# Designing a nanobody against an MPN domain protein

The target is an MPN domain-containing protein from Alphaproteobacteria, and the sequence used may be a single domain of it. The binder is a 117-residue nanobody, numbered sequentially along its chain rather than by an antibody scheme.

Target sequence: MFDNWRAVTDYARAELAGQMTEQARTLYLDGRNQLISEKIQEGTVDTAPLYPREVVRGALEAGASALILIHNHPSGDPTPASADISVTRVVVEAAKVFDISVHDHLIVGRGEVFSMRGRGLL

Starting nanobody: QVQLQESGGGLVQPGGSLRLSCAASGSISSIKMMGWYRQAPGKQRELVAAITSSGNTYYADSVKGRFTISRDNAKNTVYLQMNSLKPEDTAVYYCTALTLRSFSQYWGQGTQVTVSS

Predicted starting complex, target first:
């Protein structure tokens, strides 16, 4: 369905690769995969504030049909931690109840971007 | 729709400098990022530098410390200052812009940079 991955990954890299703390972003999309809004959450060095309740609340408030999750690892290593994988699956299941698609969760390192969908984790 | 026009390429000796410019026109209010890719003959196109509407920047490791991207918002133009140029920097440099609403990526026609004795 969604096929604009170069644009999203370039954007994610440009905004997040240089950040010294974890930041999470949720892109909320309409039924034509156009951006409705972007929600930005600041975290600490090792903790992105990614809460499934708040992600789904934002989707409902925006009237979104789909969303993309993004966050960075200030270490420069974009490999997802087990917690990143676990929280993503909770968001997918919670969003599914409301017919909201989670297109991907992107993790930004120093210059690399890890796609959970591209690696079969979604 | 976004149109991009690059300028500033050319021939330069190793150690020299060039400044590339990229002016954006059209539906520019939706642009969230502008930047530069390059493609050497027989190689894949690579992102060299980017600047976002929030002012965050990205540089490829191969150009850090030598290249600087900047933006003039009044002119909707980004610049790539390329210092300490090496033969390995020889490539066609393409300006790119992306709009986040539709996730569309736009490209200029390219400008040749050649670093040779």
């Amino acid at each position: 369905m969604f096929d604009n991955w170069r644009a999203v990954t370039d954007y994610a890299r440009a905004e997040l690769a240089g950040q010294m703390t974890e930041q999470a972003r949720t892109l909320y999309l309409d039924g034509r995969n156009q951006l409705i809004s972007e929600k930005i959450q600041e975290g600490t060095v090792d903790t992105a504030p990614l809460y499934p309740r708040e992600v789904v609340r934002g989707a409902l408030e925006a009237g979104a049909s789909a969303l993309i999750l993004i966050h960075n690892h200030p270490s420069g290593d974009p490999t997802p931690a087990s917690a990143d994988i676990s929280v993503t699956r909770v968001v997918v299941e919670a969003a599914k109840v409301f017919d909201i698609s989670v297109h991907d969760h992107l993790i930004v390192g120093r210059g690399e971007v890890f796609s959970m969908r591209g690696r079969g984790l979604l | 729709q976004v149109q991009l026009q690059e300028s500033g390429g050319g021939l330069v000796q190793p150690g020299g400098s060039l400044r590339l410019s990229c002016a954006a026109s059209g539906s520019i209010s939706s642009i969230k990022m502008m930047g530069w890719y390059r493609q050497a003959p027989g190689k894949q196109r690579e992102l060299v530098a980017a600047i976002t509407s929030s002012g965050n920047t990205y540089y490829a490791d191969s150009v850090k410390g030598r290249f600087t991207i900047s933006r003039d918002n009044a002119k909707n133009t980004v610049y790539l200052q390329m210092n300490s140029l090496k033969p390995e920097d020889t490539a066609v440099y393409y300006c790119t812009a992306l709009t986040l609403r539709s996730f569309s990526q736009y490209w200029g026609q390219g400008t040749q940079v050649t670093v040779s004795s």

The target's site centres on a helix bearing Arg6, Asp10, Tyr11, Ala14 and Glu15, beside a hydrophobic patch formed by Phe2, Val8, Leu27, Leu29 and Leu35. At the start, the binder's CDR1 and CDR2 loops and part of its framework lie against the helix, while CDR3 reaches into the patch. All structures and outcomes here are computed predictions, untested by experiment. Each candidate is built from the running best and compared with it.

1. Met33Tyr + Asn56Thr + Phe103Lys makes predicted binding much weaker. In the starting binder, Met33 rests on the target's Asp10 and Ala14, Asn56 hydrogen-bonds to Glu15, and Phe103 sits in the hydrophobic patch. The candidate cannot be placed reliably. Burying a charged lysine in that patch is a plausible cause, though the substitutions cannot be separated.

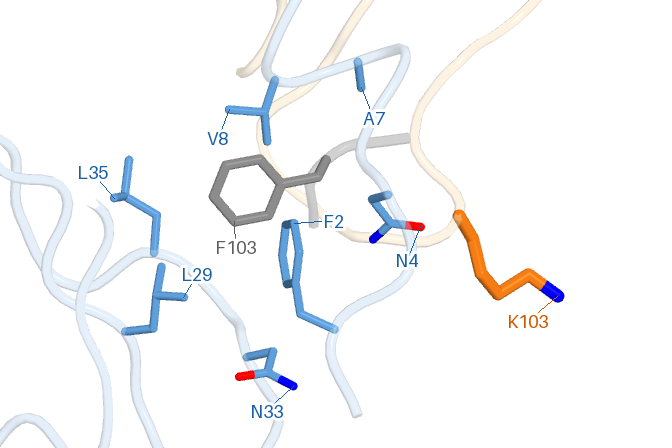
Phe103Lys, laid onto the earlier pose near target Phe2, Val8, Leu29 and Leu35, with the old side chain gray, the new one orange and target residues blue. Dashes in these pictures mark polar contacts in a single prediction; some don't hold up in repeat predictions, and the text doesn't count them.

2. Thr57Ile + Arg101Leu + Gln105Glu is inferior by the score. The binder's Leu101 still touches target Gln34 but loses arginine's hydrogen bonds to Gln34 and the Leu35 backbone. Glu105 trades a hydrogen bond to target Asp10 for a salt bridge with Arg6, while position 57 remains peripheral. The lost CDR3 bonds may outweigh the new charge pair.

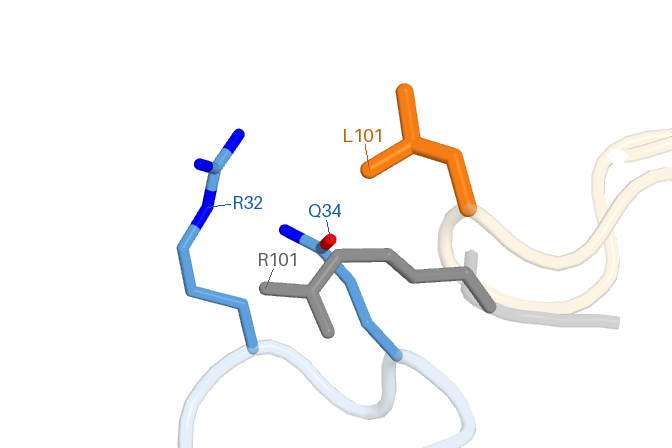
Arg101Leu near target Arg32 and Gln34, with the old binder laid onto the new pose.

3. With Thr52Val + Leu100Met, predicted affinity is essentially unchanged. Val52 in CDR2 gives up a hydrogen bond to target Glu15 but adds contact with Tyr11. Met100 in CDR3 keeps leucine's contacts with target Tyr11 and Leu35 and also reaches Leu27. These conservative changes seem tolerated together, but are not kept.

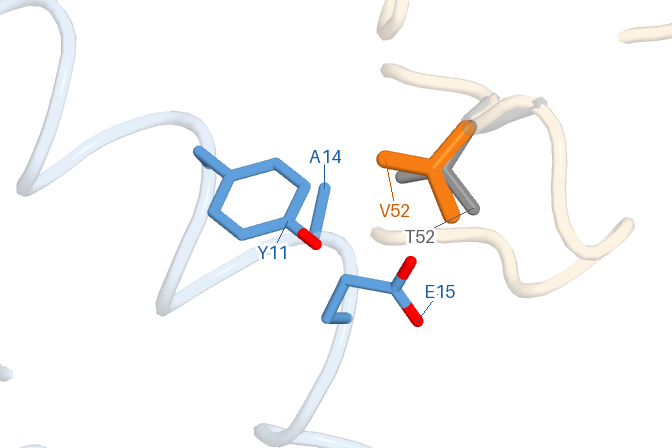
Thr52Val beside target Tyr11, Ala14 and Glu15.

4. Lys32Arg + Tyr58Pro + Gln105Met is much less likely to bind, by the model. Arg32 in CDR1 gains a salt bridge with target Glu38 and leans on Tyr11. However, Pro58 in CDR2 loses tyrosine's contact with target Arg13, and Met105 lets go of Arg6 and Asp10. A thinner grip on the helix may be responsible.

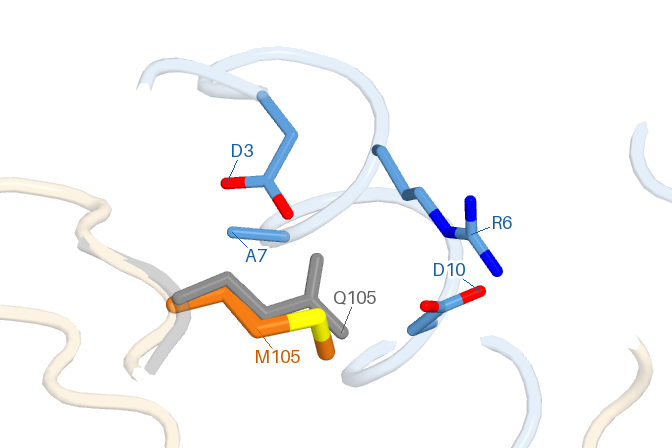
Gln105Met near target Arg6, Ala7 and Asp10.

5. Ser54Val + Tyr58His + Phe103Tyr gives far lower predicted affinity. With no dependable pose, only the old contacts offer clues. Valine cannot reproduce Ser54's hydrogen bond to target Glu15, histidine offers Arg13 and Ala14 a smaller ring, and tyrosine brings a polar hydroxyl to the hydrophobic patch.

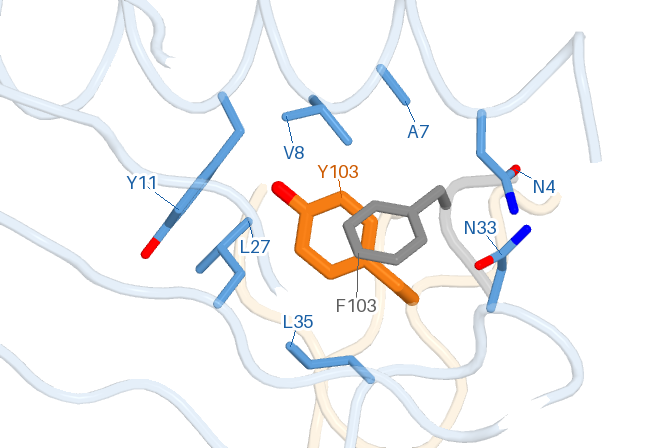
Phe103Tyr among target Val8, Tyr11, Leu27 and Leu35.

6. Predicted binding is much weaker for Thr52Ile + Ser54Asp + Arg101Ser. The binder's Thr52 and Ser54 both hydrogen-bond to target Glu15; isoleucine cannot, and aspartate would probably repel it. Ser101 also lacks the reach of the arginine that contacts target Gln34. The pose is too uncertain to confirm any of this.

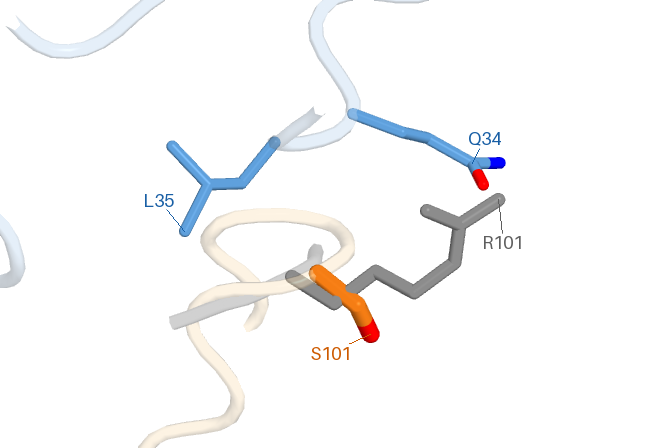
Arg101Ser beside target Gln34 and Leu35.

7. Lys32Arg + Tyr58Ser is far inferior by the score. Arg32 again pairs with target Glu38, while Ser58, like proline, touches Ala14 but not Arg13. The echo of candidate 4 suggests that the Tyr58 ring is valuable, although Arg32 is common to both and could itself be harmful.

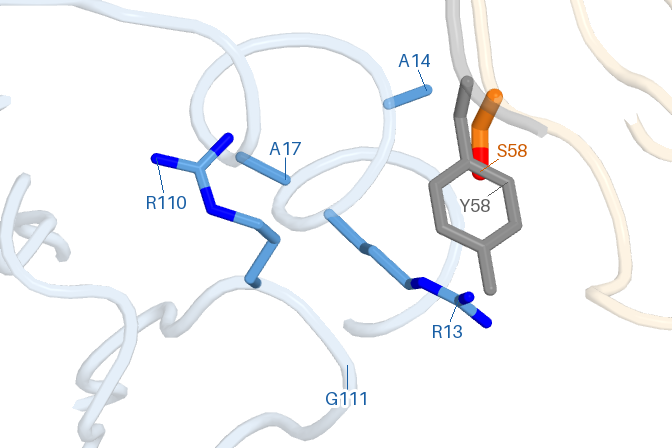
Tyr58Ser near target Arg13, Ala14 and Arg110.

8. Thr52Val + Thr57Ile + Phe103Tyr leaves the nanobody much less likely to bind, by the model. No reliable pose emerges. Since Val52 is tolerated in candidate 3 and position 57 only grazes target Ala14, suspicion falls on Tyr103, whose hydroxyl would be costly to bury among nonpolar side chains.

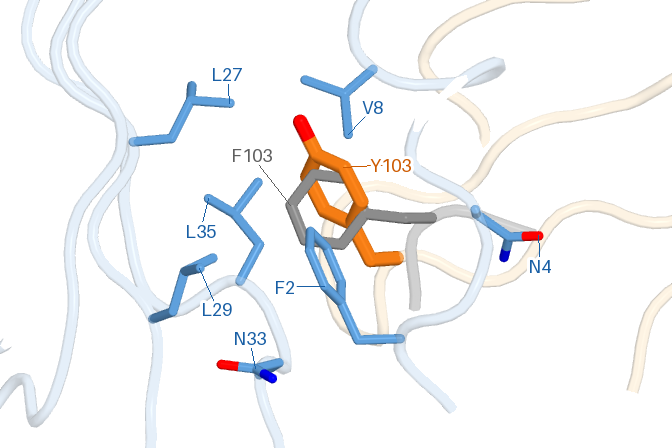
Phe103Tyr among target Phe2, Val8, Leu27, Leu29 and Leu35.

9. Predicted affinity is far lower with Thr52Ile + Leu100Val + Arg101Ser. Again the placement is uncertain. The binder's Leu100 and Arg101 normally engage target Tyr11, Gln34 and Leu35, and shortening both may loosen CDR3. The Ile52 and Ser101 pair is also shared with candidate 6.

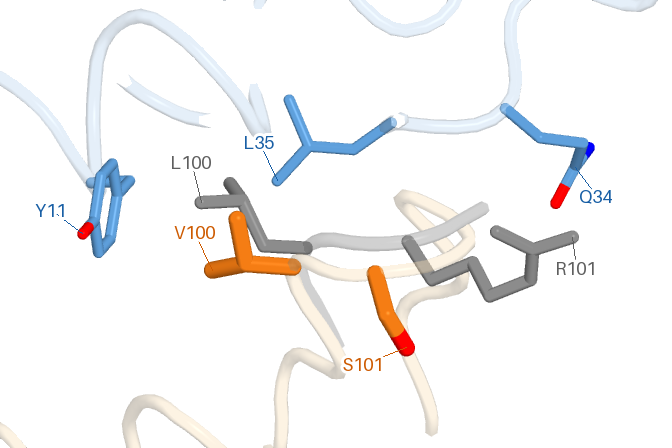
Arg101Ser and Leu100Val near target Tyr11, Gln34 and Leu35.

10. Ser54Arg + Ser102Thr + Gln105Thr makes predicted binding stronger. Where serine only hydrogen-bonded to target Glu15, Arg54 forms salt bridges with Glu15 and Glu38 and a hydrogen bond to Tyr11, despite the like-charged Arg25 nearby. Thr102 keeps the backbone bond to target Asn4, and Thr105 withdraws from Arg6 and Asp10. Elsewhere, the binder's Met33 shifts from Ala14 to Tyr11, and framework Leu47 meets Asp10. Arginine's fit between the acidic residues is the likeliest reason for the gain, though it is not tested alone. This becomes the running best.

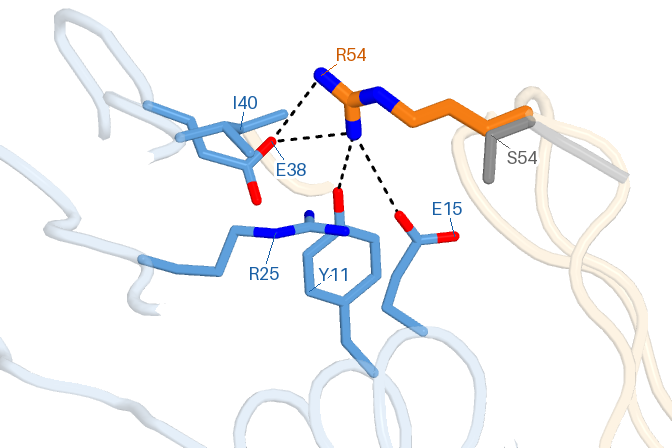
Ser54Arg among target Tyr11, Glu15, Arg25 and Glu38.

11. Arg54Tyr + Leu100Thr is much inferior by the score. Tyr54 lies against target Glu15 and Ile40 and hydrogen-bonds to Glu38, but cannot form salt bridges. The smaller, polar Thr100 leaves target Tyr11 and only brushes Leu35. Lost charge pairing and lost hydrophobic contact probably both contribute.

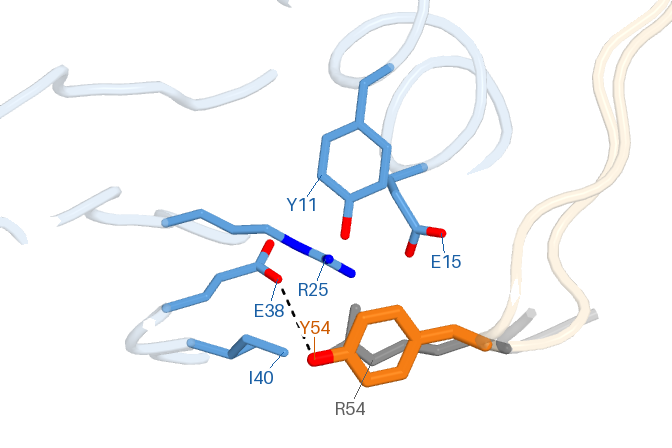
Arg54Tyr among target Tyr11, Glu15, Glu38 and Ile40.

12. For Leu100Phe + Thr102Phe, predicted binding is much weaker. Phe100 keeps target Leu35 but loses Tyr11, while Phe102 adds contacts with target Arg32 and Asn33. The binder's Arg101 loses its backbone bond to Leu35, and Arg54 its bond to Tyr11. The bulky rings may push CDR3 out of position.

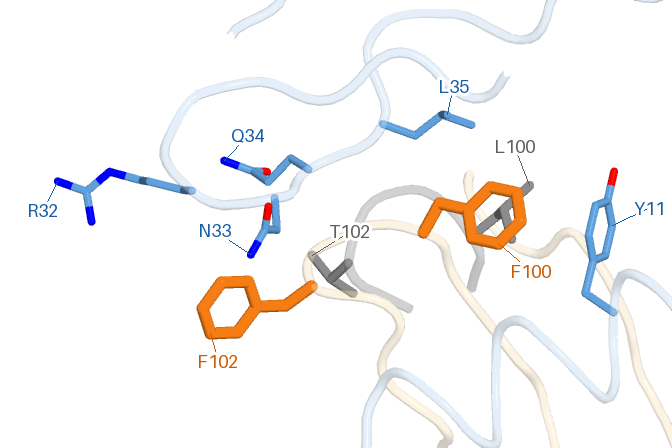
Thr102Phe and Leu100Phe near target Tyr11, Arg32, Asn33 and Leu35.

13. Ser53Thr + Thr99Ile raises predicted affinity. Neither position, in CDR2 and CDR3 respectively, makes a lasting contact with the target before or after, so the contacts do not explain the gain. The larger side chains might steady their loops, but that is conjecture. Both substitutions join the running best.

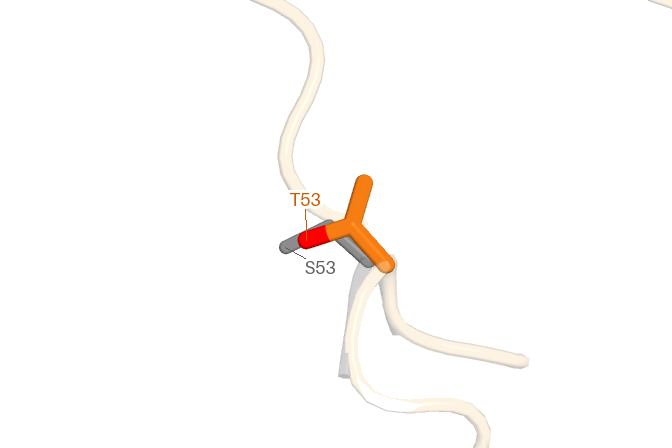
Ser53Thr, with no target residue close enough to be drawn.

14. Ala50Arg + Arg54Trp + Asn56Arg is far less likely to bind, by the model. Arg50 brings positive charge close to target Arg13, and Trp54 abandons Tyr11, Glu15 and Glu38. Arg56 reaches target Gln19 and the Glu15 backbone but forms no salt bridge. Positive charge in CDR2 seems useful only where it meets an acidic partner.

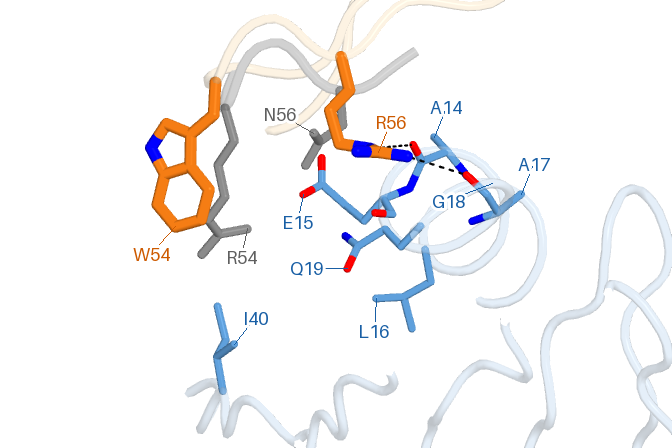
Asn56Arg and Arg54Trp near target Glu15, Gln19 and Ile40.

15. Met33Ser + Phe103Gly lowers predicted affinity sharply. Ser33 no longer reaches target Asp10 or Tyr11, and Gly103, having no side chain, vacates the hydrophobic patch. The binder's Leu100 picks up target Val8, apparently too little to replace the buried surface.

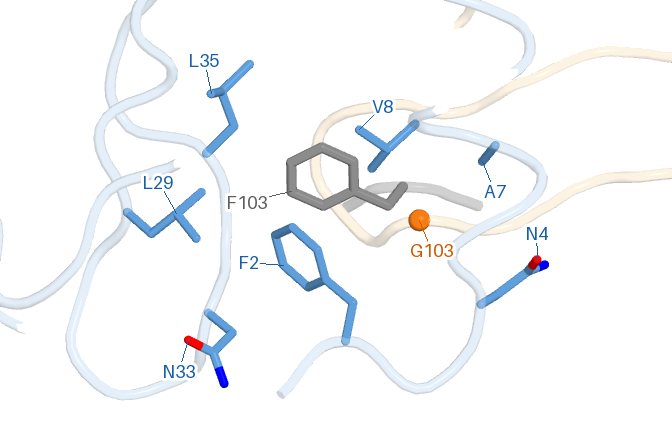
Phe103Gly near target Phe2, Val8, Leu29 and Leu35.

16. Predicted binding is weaker with Met33Glu + Phe103Met. Glu33 exchanges packing on the helix for a like charge beside target Asp10. Met103 retains target Asn4, Val8 and Leu29 but misses Phe2, Leu27 and Leu35. Repulsion and a partly filled patch could each play a part.

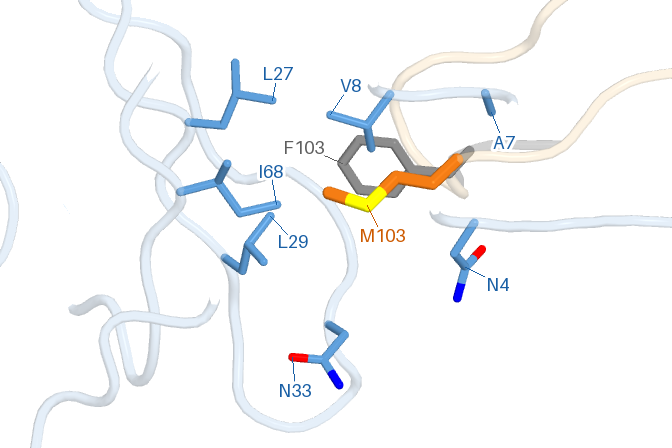
Phe103Met among target Asn4, Val8, Leu27 and Leu29.

17. Asn56Arg + Thr57Ala + Phe103Ile is far inferior by the score. Arg56 touches target Glu15 without asparagine's hydrogen bond, and Ala57 drifts clear of Ala14. Ile103 covers the same reduced area as methionine, suggesting that hydrophobicity alone cannot replace the broad phenyl ring.

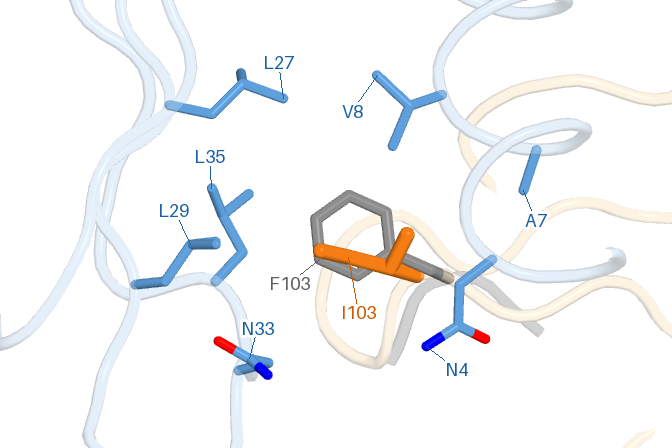
Phe103Ile among target Val8, Leu27, Leu29 and Leu35.

The overall best is candidate 13, which carries Ser53Thr + Ser54Arg + Thr99Ile + Ser102Thr + Gln105Thr. Its predicted binding is much stronger than that of the starting nanobody, and its interface is modelled with confidence.

Final nanobody: QVQLQESGGGLVQPGGSLRLSCAASGSISSIKMMGWYRQAPGKQRELVAAITTRGNTYYADSVKGRFTISRDNAKNTVYLQMNSLKPEDTAVYYCTALILRTFSTYWGQGTQVTVSS

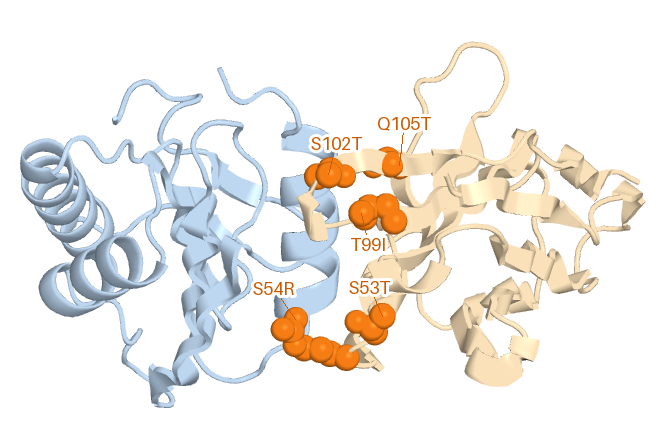
The final complex, with the target pale blue, the binder pale orange and side chains that differ from the start as orange spheres.

The predictions favor a binder that fills the target's hydrophobic patch and pairs with its acidic Glu15 and Glu38. For the patch, they favor phenylalanine at binder position 103, with leucine or methionine at 100 against target Tyr11 and Leu35, and Arg101 and Thr102 making backbone bonds to Leu35 and Asn4. For the acidic pair, they favor arginine at 54, with Thr52 and Asn56 hydrogen-bonding to Glu15. Along the helix, the preferred design keeps Met33, Tyr58 and Leu98 for packing, and framework Tyr37 and Leu47 at target Asp10. Away from the contacts, Thr53 and Ile99 are favored together.

The predictions disfavor smaller or polar side chains at 103, short or aromatic ones at 100, removal of Tyr58 or Arg101, and like charges facing target Asp10, Glu15 or Arg13. Because substitutions always come in groups here, these preferences for individual positions remain inferences.